Student: How does a binder grip a surface that is rich in acidic side chains, with hydrophobic ones among them? Carboxylates are costly to take out of water unless they find new partners. The target here is a bacterial pyridoxamine 5'-phosphate oxidase putative domain-containing protein, and the binder is a nanobody.

Target sequence: MSVKVDLDRLTDVLADFGFAYLISVGDDYRAHTVAVDPVLRDGRLDVGTVGRHTRENTALHGDVTIVWPPSEPGGYSLIVDGRAHQASESLSIEPSRAVLHRKATPESPSTSPDCLHDCEPLEK

Starting nanobody: QLQLVESGGGLVQAGGSMRLSCAASRNIISYTVGWHRQAPGKQRELVAKIIVDRPDYADSVKGRFTISRDNTKNTVYLQMNSLKVEDTAVYYCAASRIGGTEYYWGQGTQVTVSS

Backbone model:
């Protein structure tokens, strides 16, 4: 289940999250995933220095995803889609979409005591 | 550790309005906050919640209840309009960290709707 997060609220939401995974894709359609510690500055996520594979992928395909896992199993993950820009020595991500995501099950929408409508699967 | 204190309950005639408050002991902007209610002999049910700025409502209260927050006061409100006798219950405020699963509960406040 997912809840849209307006981008101007990212600073507040990020207070509950720690490290993240940066996911990039090359021409072989293989996701490359690395751990990062993004810092939000002026509406952009500074990822710092990344390895060659990530730099090569983002040069070919700038669309990336960053996932912050929950602090506890069953909590929400924060998922941010964005556009990568290589700036000098570091990679910067301009966010375009943010959601809070929690695993849905067939019983989640109707049987969970803490669920209303945000336990429904995402529409395609 | 988070502490929640509900207030604003009492007796109201059917068709009337009431606002409940849930005061938190700290900033709760990164918490999911919900209002639950338990009528005598029934299971506790979630009637409204707010995640960041996104409210959601049970079908039985949609259009009549409004959840809101004032982050400067660490307070979440439930505005209840067009109250019905079946809205009679103890109302509880509950909160959970967005990335966590543990719930913190208030003590509850009684709402009684008379015909």
């Amino acid at each position: 289940m997912s809840v849209k997060v307006d981008l101007d609220r990212l600073t507040d939401v990020l207070a509950d999250f720690g490290f993240a995974y940066l996911i990039s894709v090359g021409d072989d359609y293989r996701a490359h995933t690395v751990a990062v510690d993004p810092v939000l500055r002026d509406g952009r996520l500074d990822v710092g220095t990344v390895g060659r594979h990530t730099r090569e992928n983002t040069a070919l395909h700038g669309d990336v995803t960053i996932v912050w896992p929950p602090s506890e199993p069953g909590g929400y993950s924060l998922i941010v889609d964005g556009r990568a820009h290589q700036a000098s020595e570091s990679l910067s991500i301009e966010p375009s979409r943010a959601v809070l995501h929690r695993k849905a099950t067939p019983e989640s929408p109707s049987t969970s005591p803490d669920c209303l409508h945000d336990c429904e699967p995402l529409e395609k | 550790q988070l502490q929640l204190v509900e207030s604003g309950g009492g007796l109201v005639q059917a068709g009337g309005s009431m606002r409940l408050s849930c005061a938190a002991s700290r900033n709760i902007i990164s918490y999911t906050v919900g209002w639950h209610r338990q009528a005598p002999g029934k299971q506790r049910e979630l009637v409204a919640k707010i995640i960041v700025d996104r409210p959601d409502y049970a079908d039985s209260v949609k259009g009549r209840f409004t959840i809101s927050r004032d982050n400067t006061k660490n307070t979440v409100y439930l505005q209840m309009n067009s109250l019905k006798v079946e809205d009679t219950a103890v109302y509880y405020c509950a909160a959970s960290r967005i990335g966590g699963t543990e719930y913190y509960w208030g003590q509850g406040t009684q709402v009684t709707v008379s015909s």

Tutor: It has to balance polar pairing with close packing. All the structures and binding outcomes we discuss are computed, not measured. Numbering runs sequentially along each chain, with no antibody scheme.

Student: What does p.Arg54His do in CDR2?

Tutor: Predicted affinity holds level, so the starting design remains the running best. Histidine keeps arginine's contacts with target Val3 and Lys4, and removing the positive charge beside that lysine brings no evident gain.

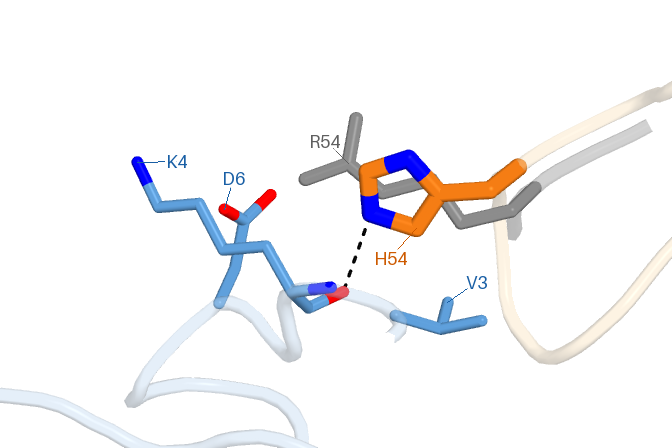
p.Arg54His near target Val3 and Lys4, with the old side chain gray, the new orange and the target blue. Here and below, any dashes link polar atoms that lie close in one sampled model; the text goes by what most predictions agree on, which may be fewer bonds.

Student: And p.Ile98Trp in CDR3?

Tutor: This mutant is predicted to bind worse. Isoleucine nestles against target Phe17, Tyr76 and Leu100. Tryptophan may be too bulky there, though the mutant cannot be placed reliably.

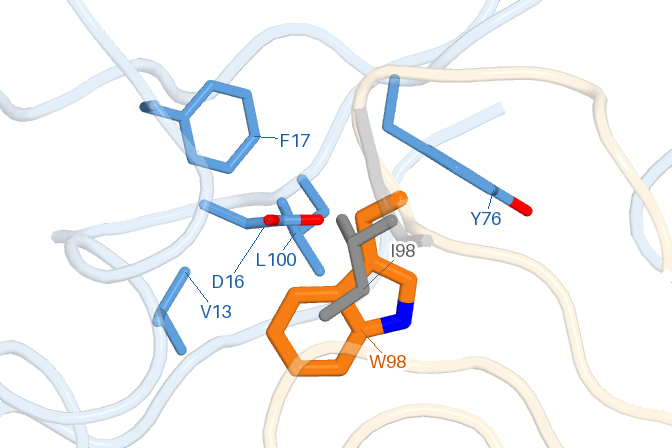
p.Ile98Trp with target Phe17, Tyr76 and Leu100.

Student: What about p.Glu102Asp in the same loop?

Tutor: It performs about the same in silico and is not kept. Glutamate only grazes target Glu72, and aspartate still leaves a negative charge near it.

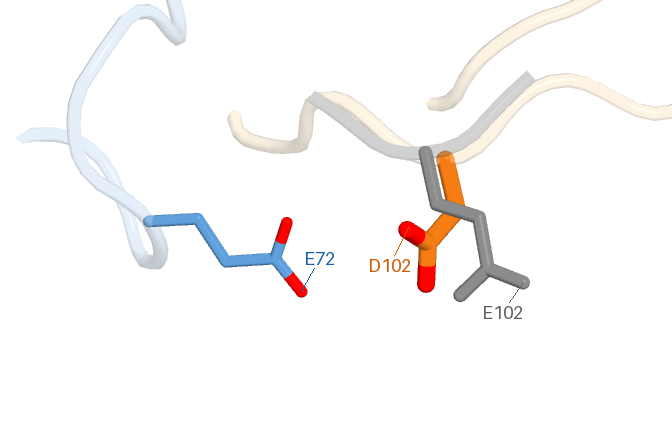
p.Glu102Asp beside target Glu72.

Student: And next door, p.Thr101Arg?

Tutor: Predicted affinity hardly moves, so threonine stays. Arginine gives up a side-chain hydrogen bond to target Glu72 and forms a salt bridge with target Asp114, but also approaches the target's positive Arg102. These effects may cancel.

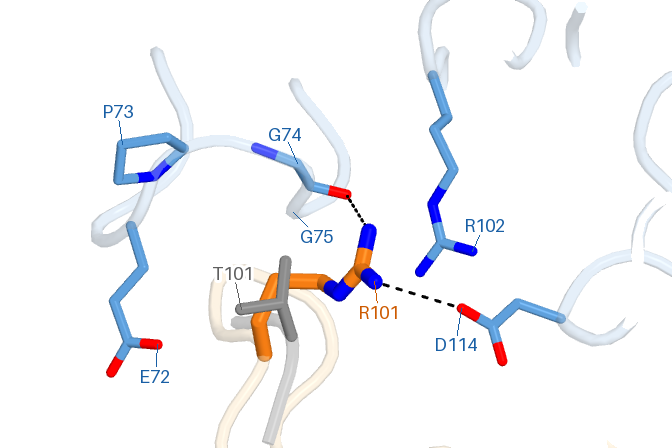
p.Thr101Arg among target Glu72, Arg102 and Asp114.

Student: How does p.Ser30Lys fare in CDR1?

Tutor: It underperforms in silico. Serine hydrogen-bonds to target Asp16, whereas lysine merely brushes that residue and target Asp12. A nearby opposite charge apparently cannot replace a close contact.

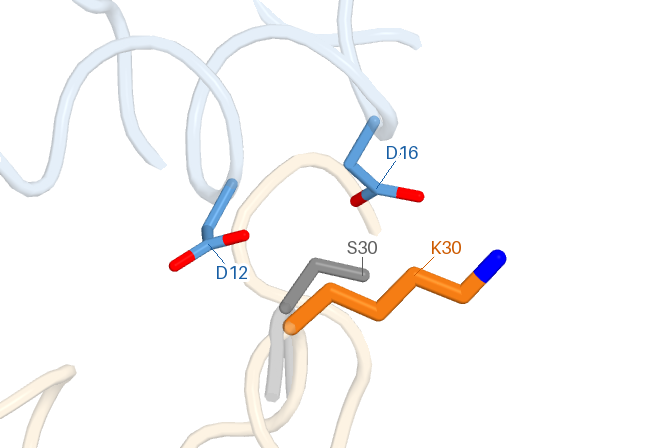
p.Ser30Lys near target Asp12 and Asp16.

Student: What happens with p.Pro55Ile in CDR2?

Tutor: Predicted affinity rises, making this the running best. Neither residue has a lasting target contact, so the effect is probably indirect, perhaps from releasing proline's backbone constraint. Binder Ile51 now reaches target Leu100 and binder Arg97 lies against target Asp16, while binder Asp56 lets go of target His117.

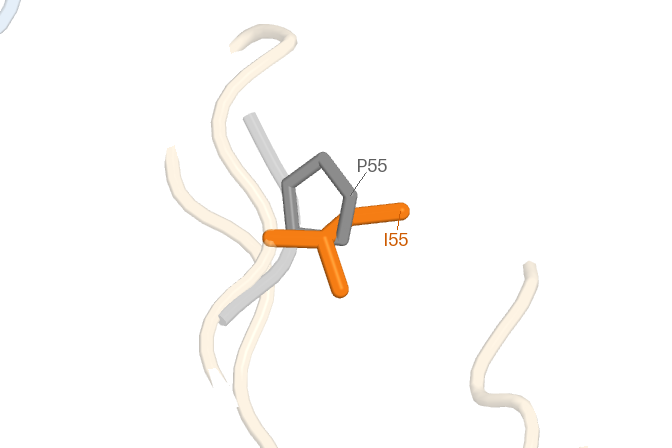
p.Pro55Ile, with no target residue close enough to draw.

Student: And p.Val52Ala in that loop?

Tutor: It is predicted to bind far worse. Valine rests against target Arg9 and Val13. Alanine probably leaves a gap, but there is no dependable pose to confirm that.

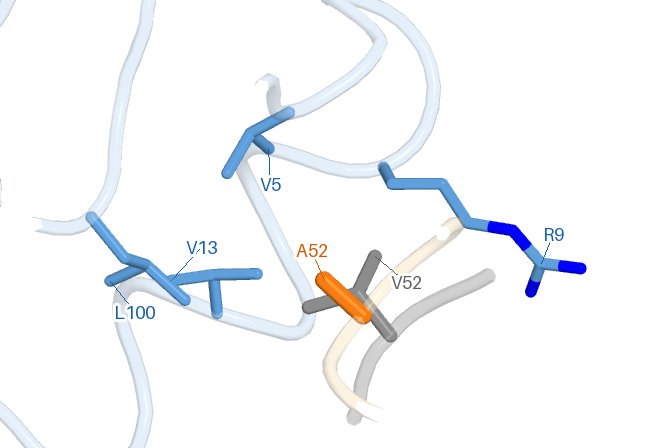
p.Val52Ala with target Arg9 and Val13.

Student: Back in CDR3, what of p.Gly99Ser?

Tutor: It outperforms in silico and joins Ile55 in the running best. Glycine holds target Ser71 through backbone hydrogen bonds. Serine preserves those, adds hydrogen bonds to target Asp16 and Ser71, and touches target Phe17 and Pro70. Its small polar side chain seems to link these parts of the site.

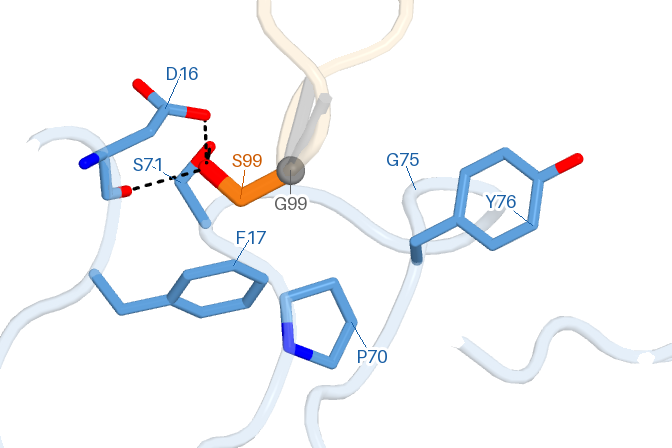
p.Gly99Ser among target Asp16, Phe17, Pro70 and Ser71.

Student: How does p.Ser99Asn compare?

Tutor: Predicted binding is similar, and serine stays. Asparagine loses some hydrogen bonds but still bonds to the backbone of target Asp16 and to target Ser71, and still touches target Phe17. That shared linkage may be what matters.

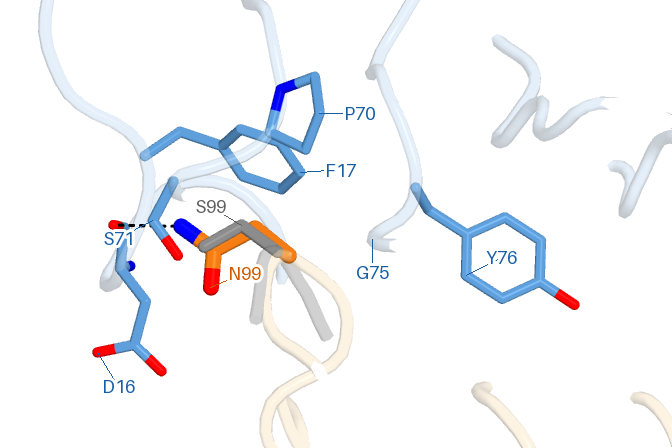
p.Ser99Asn with target Asp16, Phe17 and Ser71.

Student: And p.Ile98Gln?

Tutor: Predicted affinity falls sharply, and no reliable pose emerges. A polar amide probably suits the hydrophobic patch of target Phe17, Tyr76 and Leu100 much less than isoleucine does.

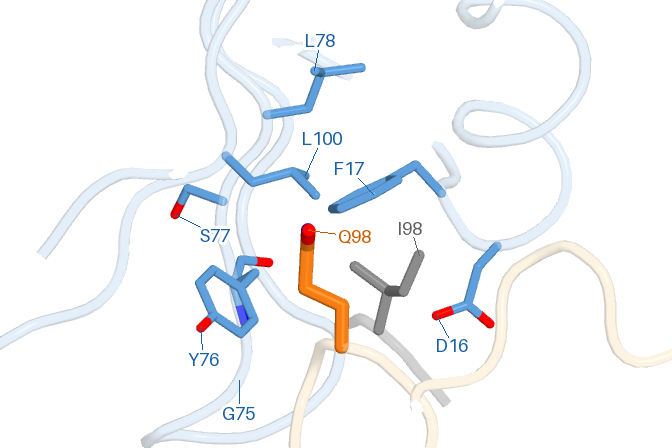
p.Ile98Gln laid onto the earlier design's pose, near target Phe17, Tyr76 and Leu100.

Student: What does p.Asp53Tyr do in CDR2?

Tutor: It underperforms badly in silico. Tyrosine still leans on target Arg9 but cannot make aspartate's salt bridge to it. That pairing appears to outweigh aspartate's repulsion from nearby target Asp6.

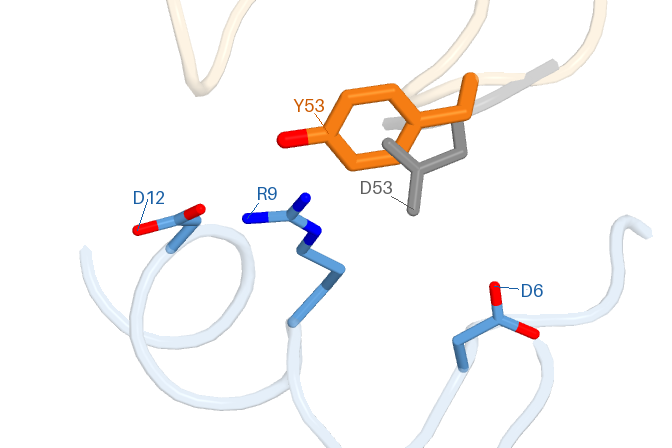
p.Asp53Tyr near target Asp6 and Arg9.

Student: And p.Glu102Asn in CDR3?

Tutor: Predicted affinity is essentially unchanged, so the edit is dropped. A glancing contact with target Glu72 becomes a hydrogen bond, which may only replace one with water.

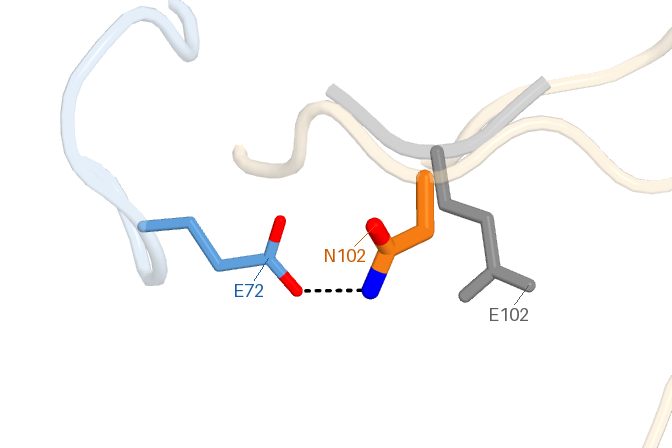
p.Glu102Asn beside target Glu72.

Student: What about p.Ile29Phe/p.Arg54Asn/p.Gly100Leu, one edit in each CDR?

Tutor: The combination is predicted to bind worse. Binder Phe29 adds contact with target Arg9, but binder Asn54 loses arginine's contacts with target His117 and Asp118. Binder Leu100 presses on target Ser71 and Glu72, and binder Ser99 loses a backbone hydrogen bond to that serine. This mutant alone cannot assign the blame.

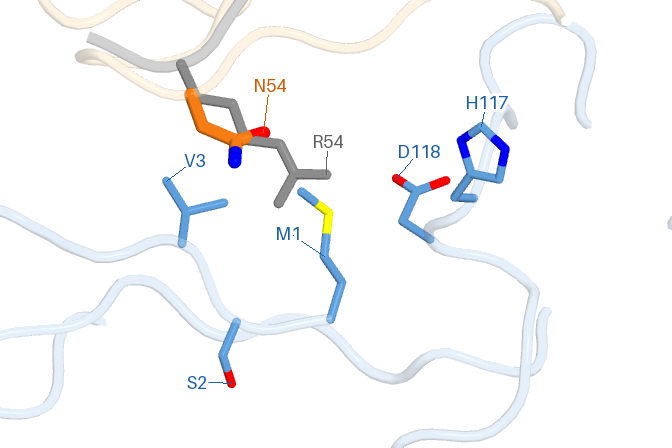
p.Arg54Asn with target Val3, His117 and Asp118.

Student: And p.Arg97His in CDR3?

Tutor: Predicted affinity falls. The salt bridge to target Asp16 becomes a hydrogen bond, and binder Ile98 and Ser99 lose hydrogen bonds to the same aspartate. Binder Arg26 pairs with it instead, apparently without making up the loss.

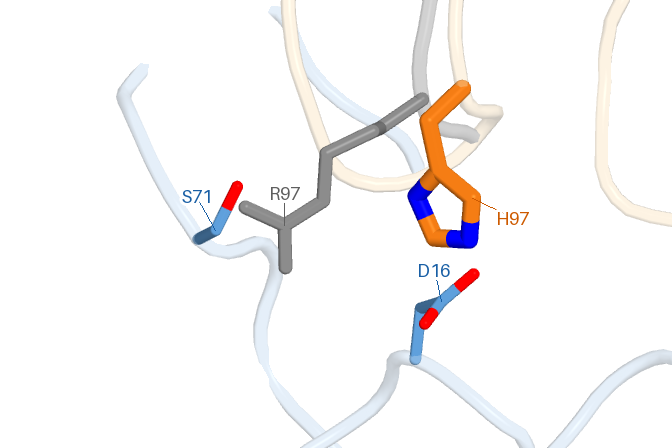
p.Arg97His near target Asp16 and Ser71.

Student: How does p.Ile98Val fare?

Tutor: It matches the running best in silico, and isoleucine stays. Valine retains the backbone hydrogen bonds and the contacts with target Phe17, Tyr76 and Leu100. Set beside tryptophan and glutamine, it suggests that this patch favors a compact hydrophobic side chain.

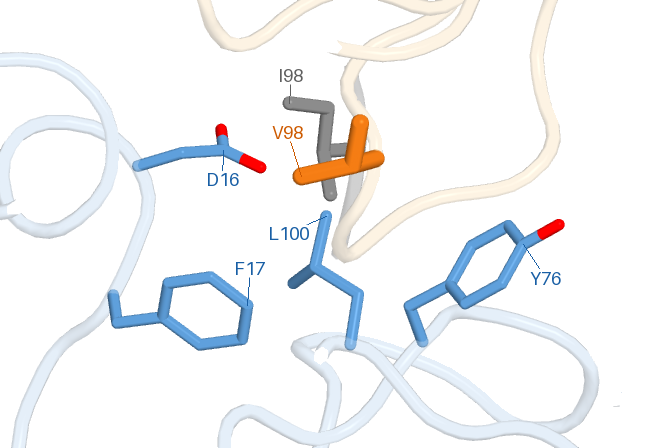
p.Ile98Val with target Phe17, Tyr76 and Leu100.

Student: And p.Arg97Lys/p.Gly100Asn/p.Tyr103Lys, all in CDR3?

Tutor: Together they underperform in silico. Binder Lys97 touches target Asp16 without the salt bridge, binder Asn100 meets target Glu72, and binder Lys103 loses tyrosine's contact with target Asp114. Any of these could contribute.

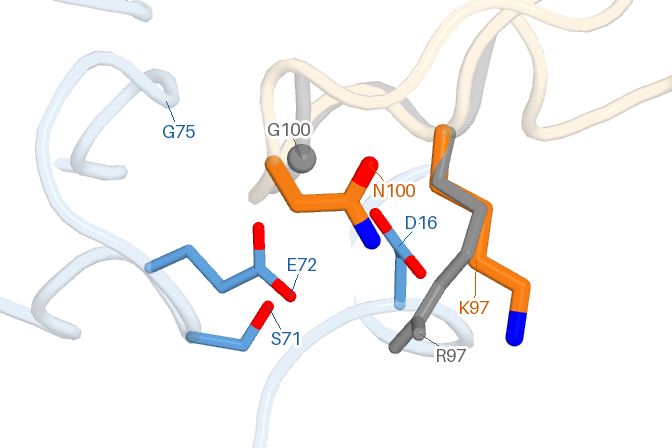
p.Arg97Lys/p.Gly100Asn near target Asp16, Ser71 and Glu72.

Student: What does p.Gly100Leu do alone?

Tutor: Predicted affinity falls steeply. Glycine scarcely meets the target, while leucine pushes against target Ser71 and Glu72, and binder Ser99 again loses a backbone hydrogen bond. The loop may need glycine's small size or flexibility. This edit could explain the earlier combination containing it, although that loss is milder.

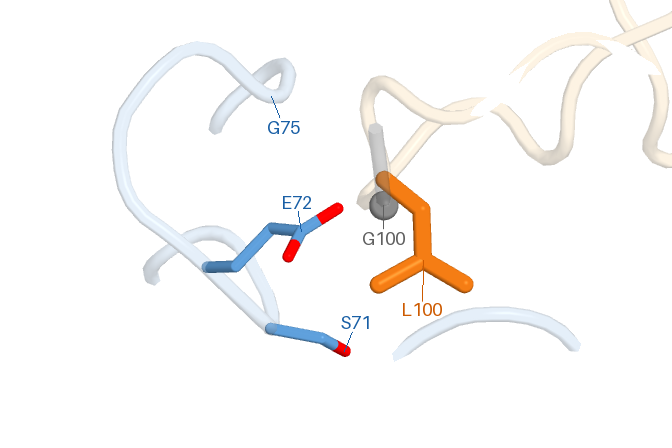
p.Gly100Leu beside target Ser71, Glu72 and Gly75.

Student: And p.Lys49Phe/p.Arg97Gly/p.Ser99Gly, across CDR2 and CDR3?

Tutor: That mutant is predicted to bind much worse. It loses the salt bridges from binder Lys49 to target Asp118 and from binder Arg97 to target Asp16, along with the serine's side-chain hydrogen bonds. Their separate costs cannot be read from this result.

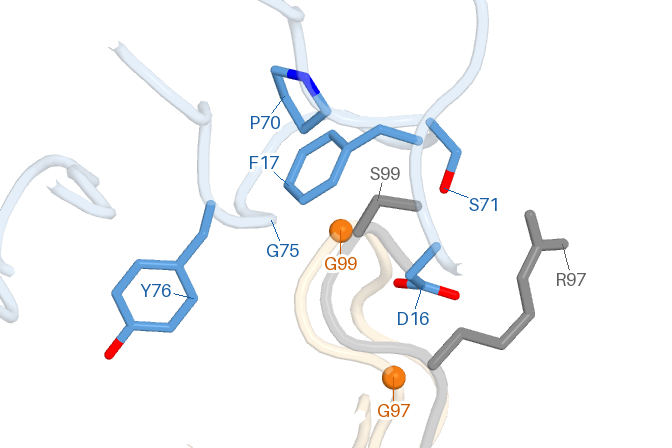
p.Arg97Gly/p.Ser99Gly with target Asp16, Phe17 and Ser71.

Student: What about p.Ile28Val/p.Ser30Thr/p.Ser96Thr, across CDR1 and CDR3?

Tutor: It is predicted to bind better and becomes the running best. Binder Thr30 settles against target Asp16, which serine only skims in the preceding running best, and binder Arg54 gains a hydrogen bond to the backbone of target Ser2. Binder positions 28 and 96 have no lasting target contact before or after, but could shape the loops, so no single edit earns the credit.

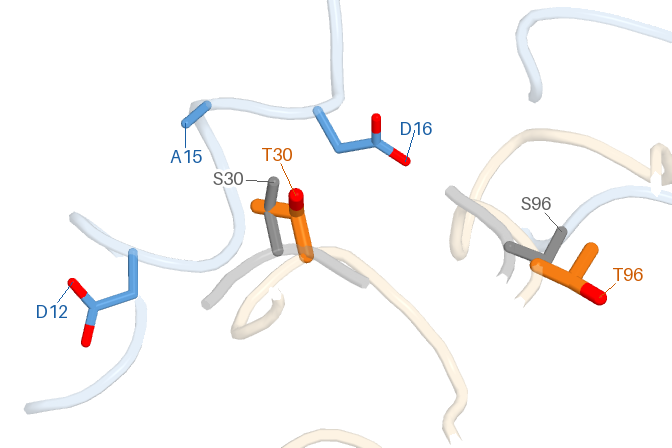
p.Ser30Thr/p.Ser96Thr near target Asp12, Ala15 and Asp16.

Student: Which design is best overall?

Tutor: The one carrying p.Ile28Val/p.Ser30Thr/p.Pro55Ile/p.Ser96Thr/p.Gly99Ser. It is predicted to bind far better than the start, with a confidently modelled interface.

Its sequence: QLQLVESGGGLVQAGGSMRLSCAASRNVITYTVGWHRQAPGKQRELVAKIIVDRIDYADSVKGRFTISRDNTKNTVYLQMNSLKVEDTAVYYCAATRISGTEYYWGQGTQVTVSS

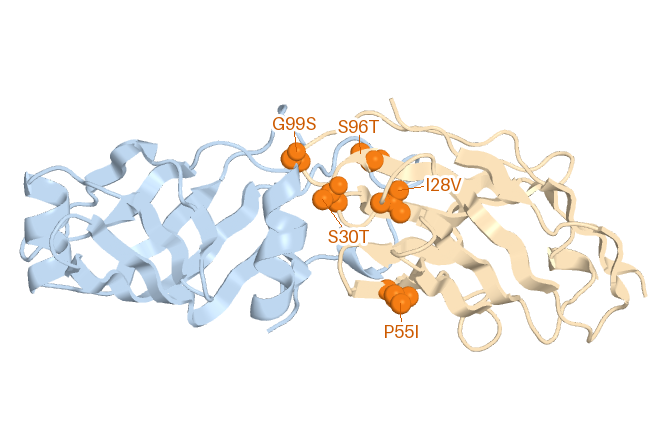
The final complex, with the target pale blue, the binder pale orange and side chains that differ from the start as orange spheres.

Student: So what does this target want from a binder?

Tutor: The predictions favor a closely fitted CDR3: arginine at 97 to pair with target Asp16, isoleucine or valine at 98 against target Phe17, Tyr76 and Leu100, serine or asparagine at 99 linking target Asp16 and Ser71, and glycine at 100. In CDR2 they favor valine at 52 and aspartate at 53, both against target Arg9, and isoleucine over proline at 55. A small hydroxyl-bearing residue seems to suit binder position 30, while positions 54, 101 and 102 tolerate the single edits tried.

They argue against a very bulky or polar residue at binder position 98, leucine at 100, trimming 52 and giving up the salt bridges at 53 and 97. Even on this acidic surface, extra positive charge at 30 or 101 brings no predicted gain, so charge appears to help only where it is well placed.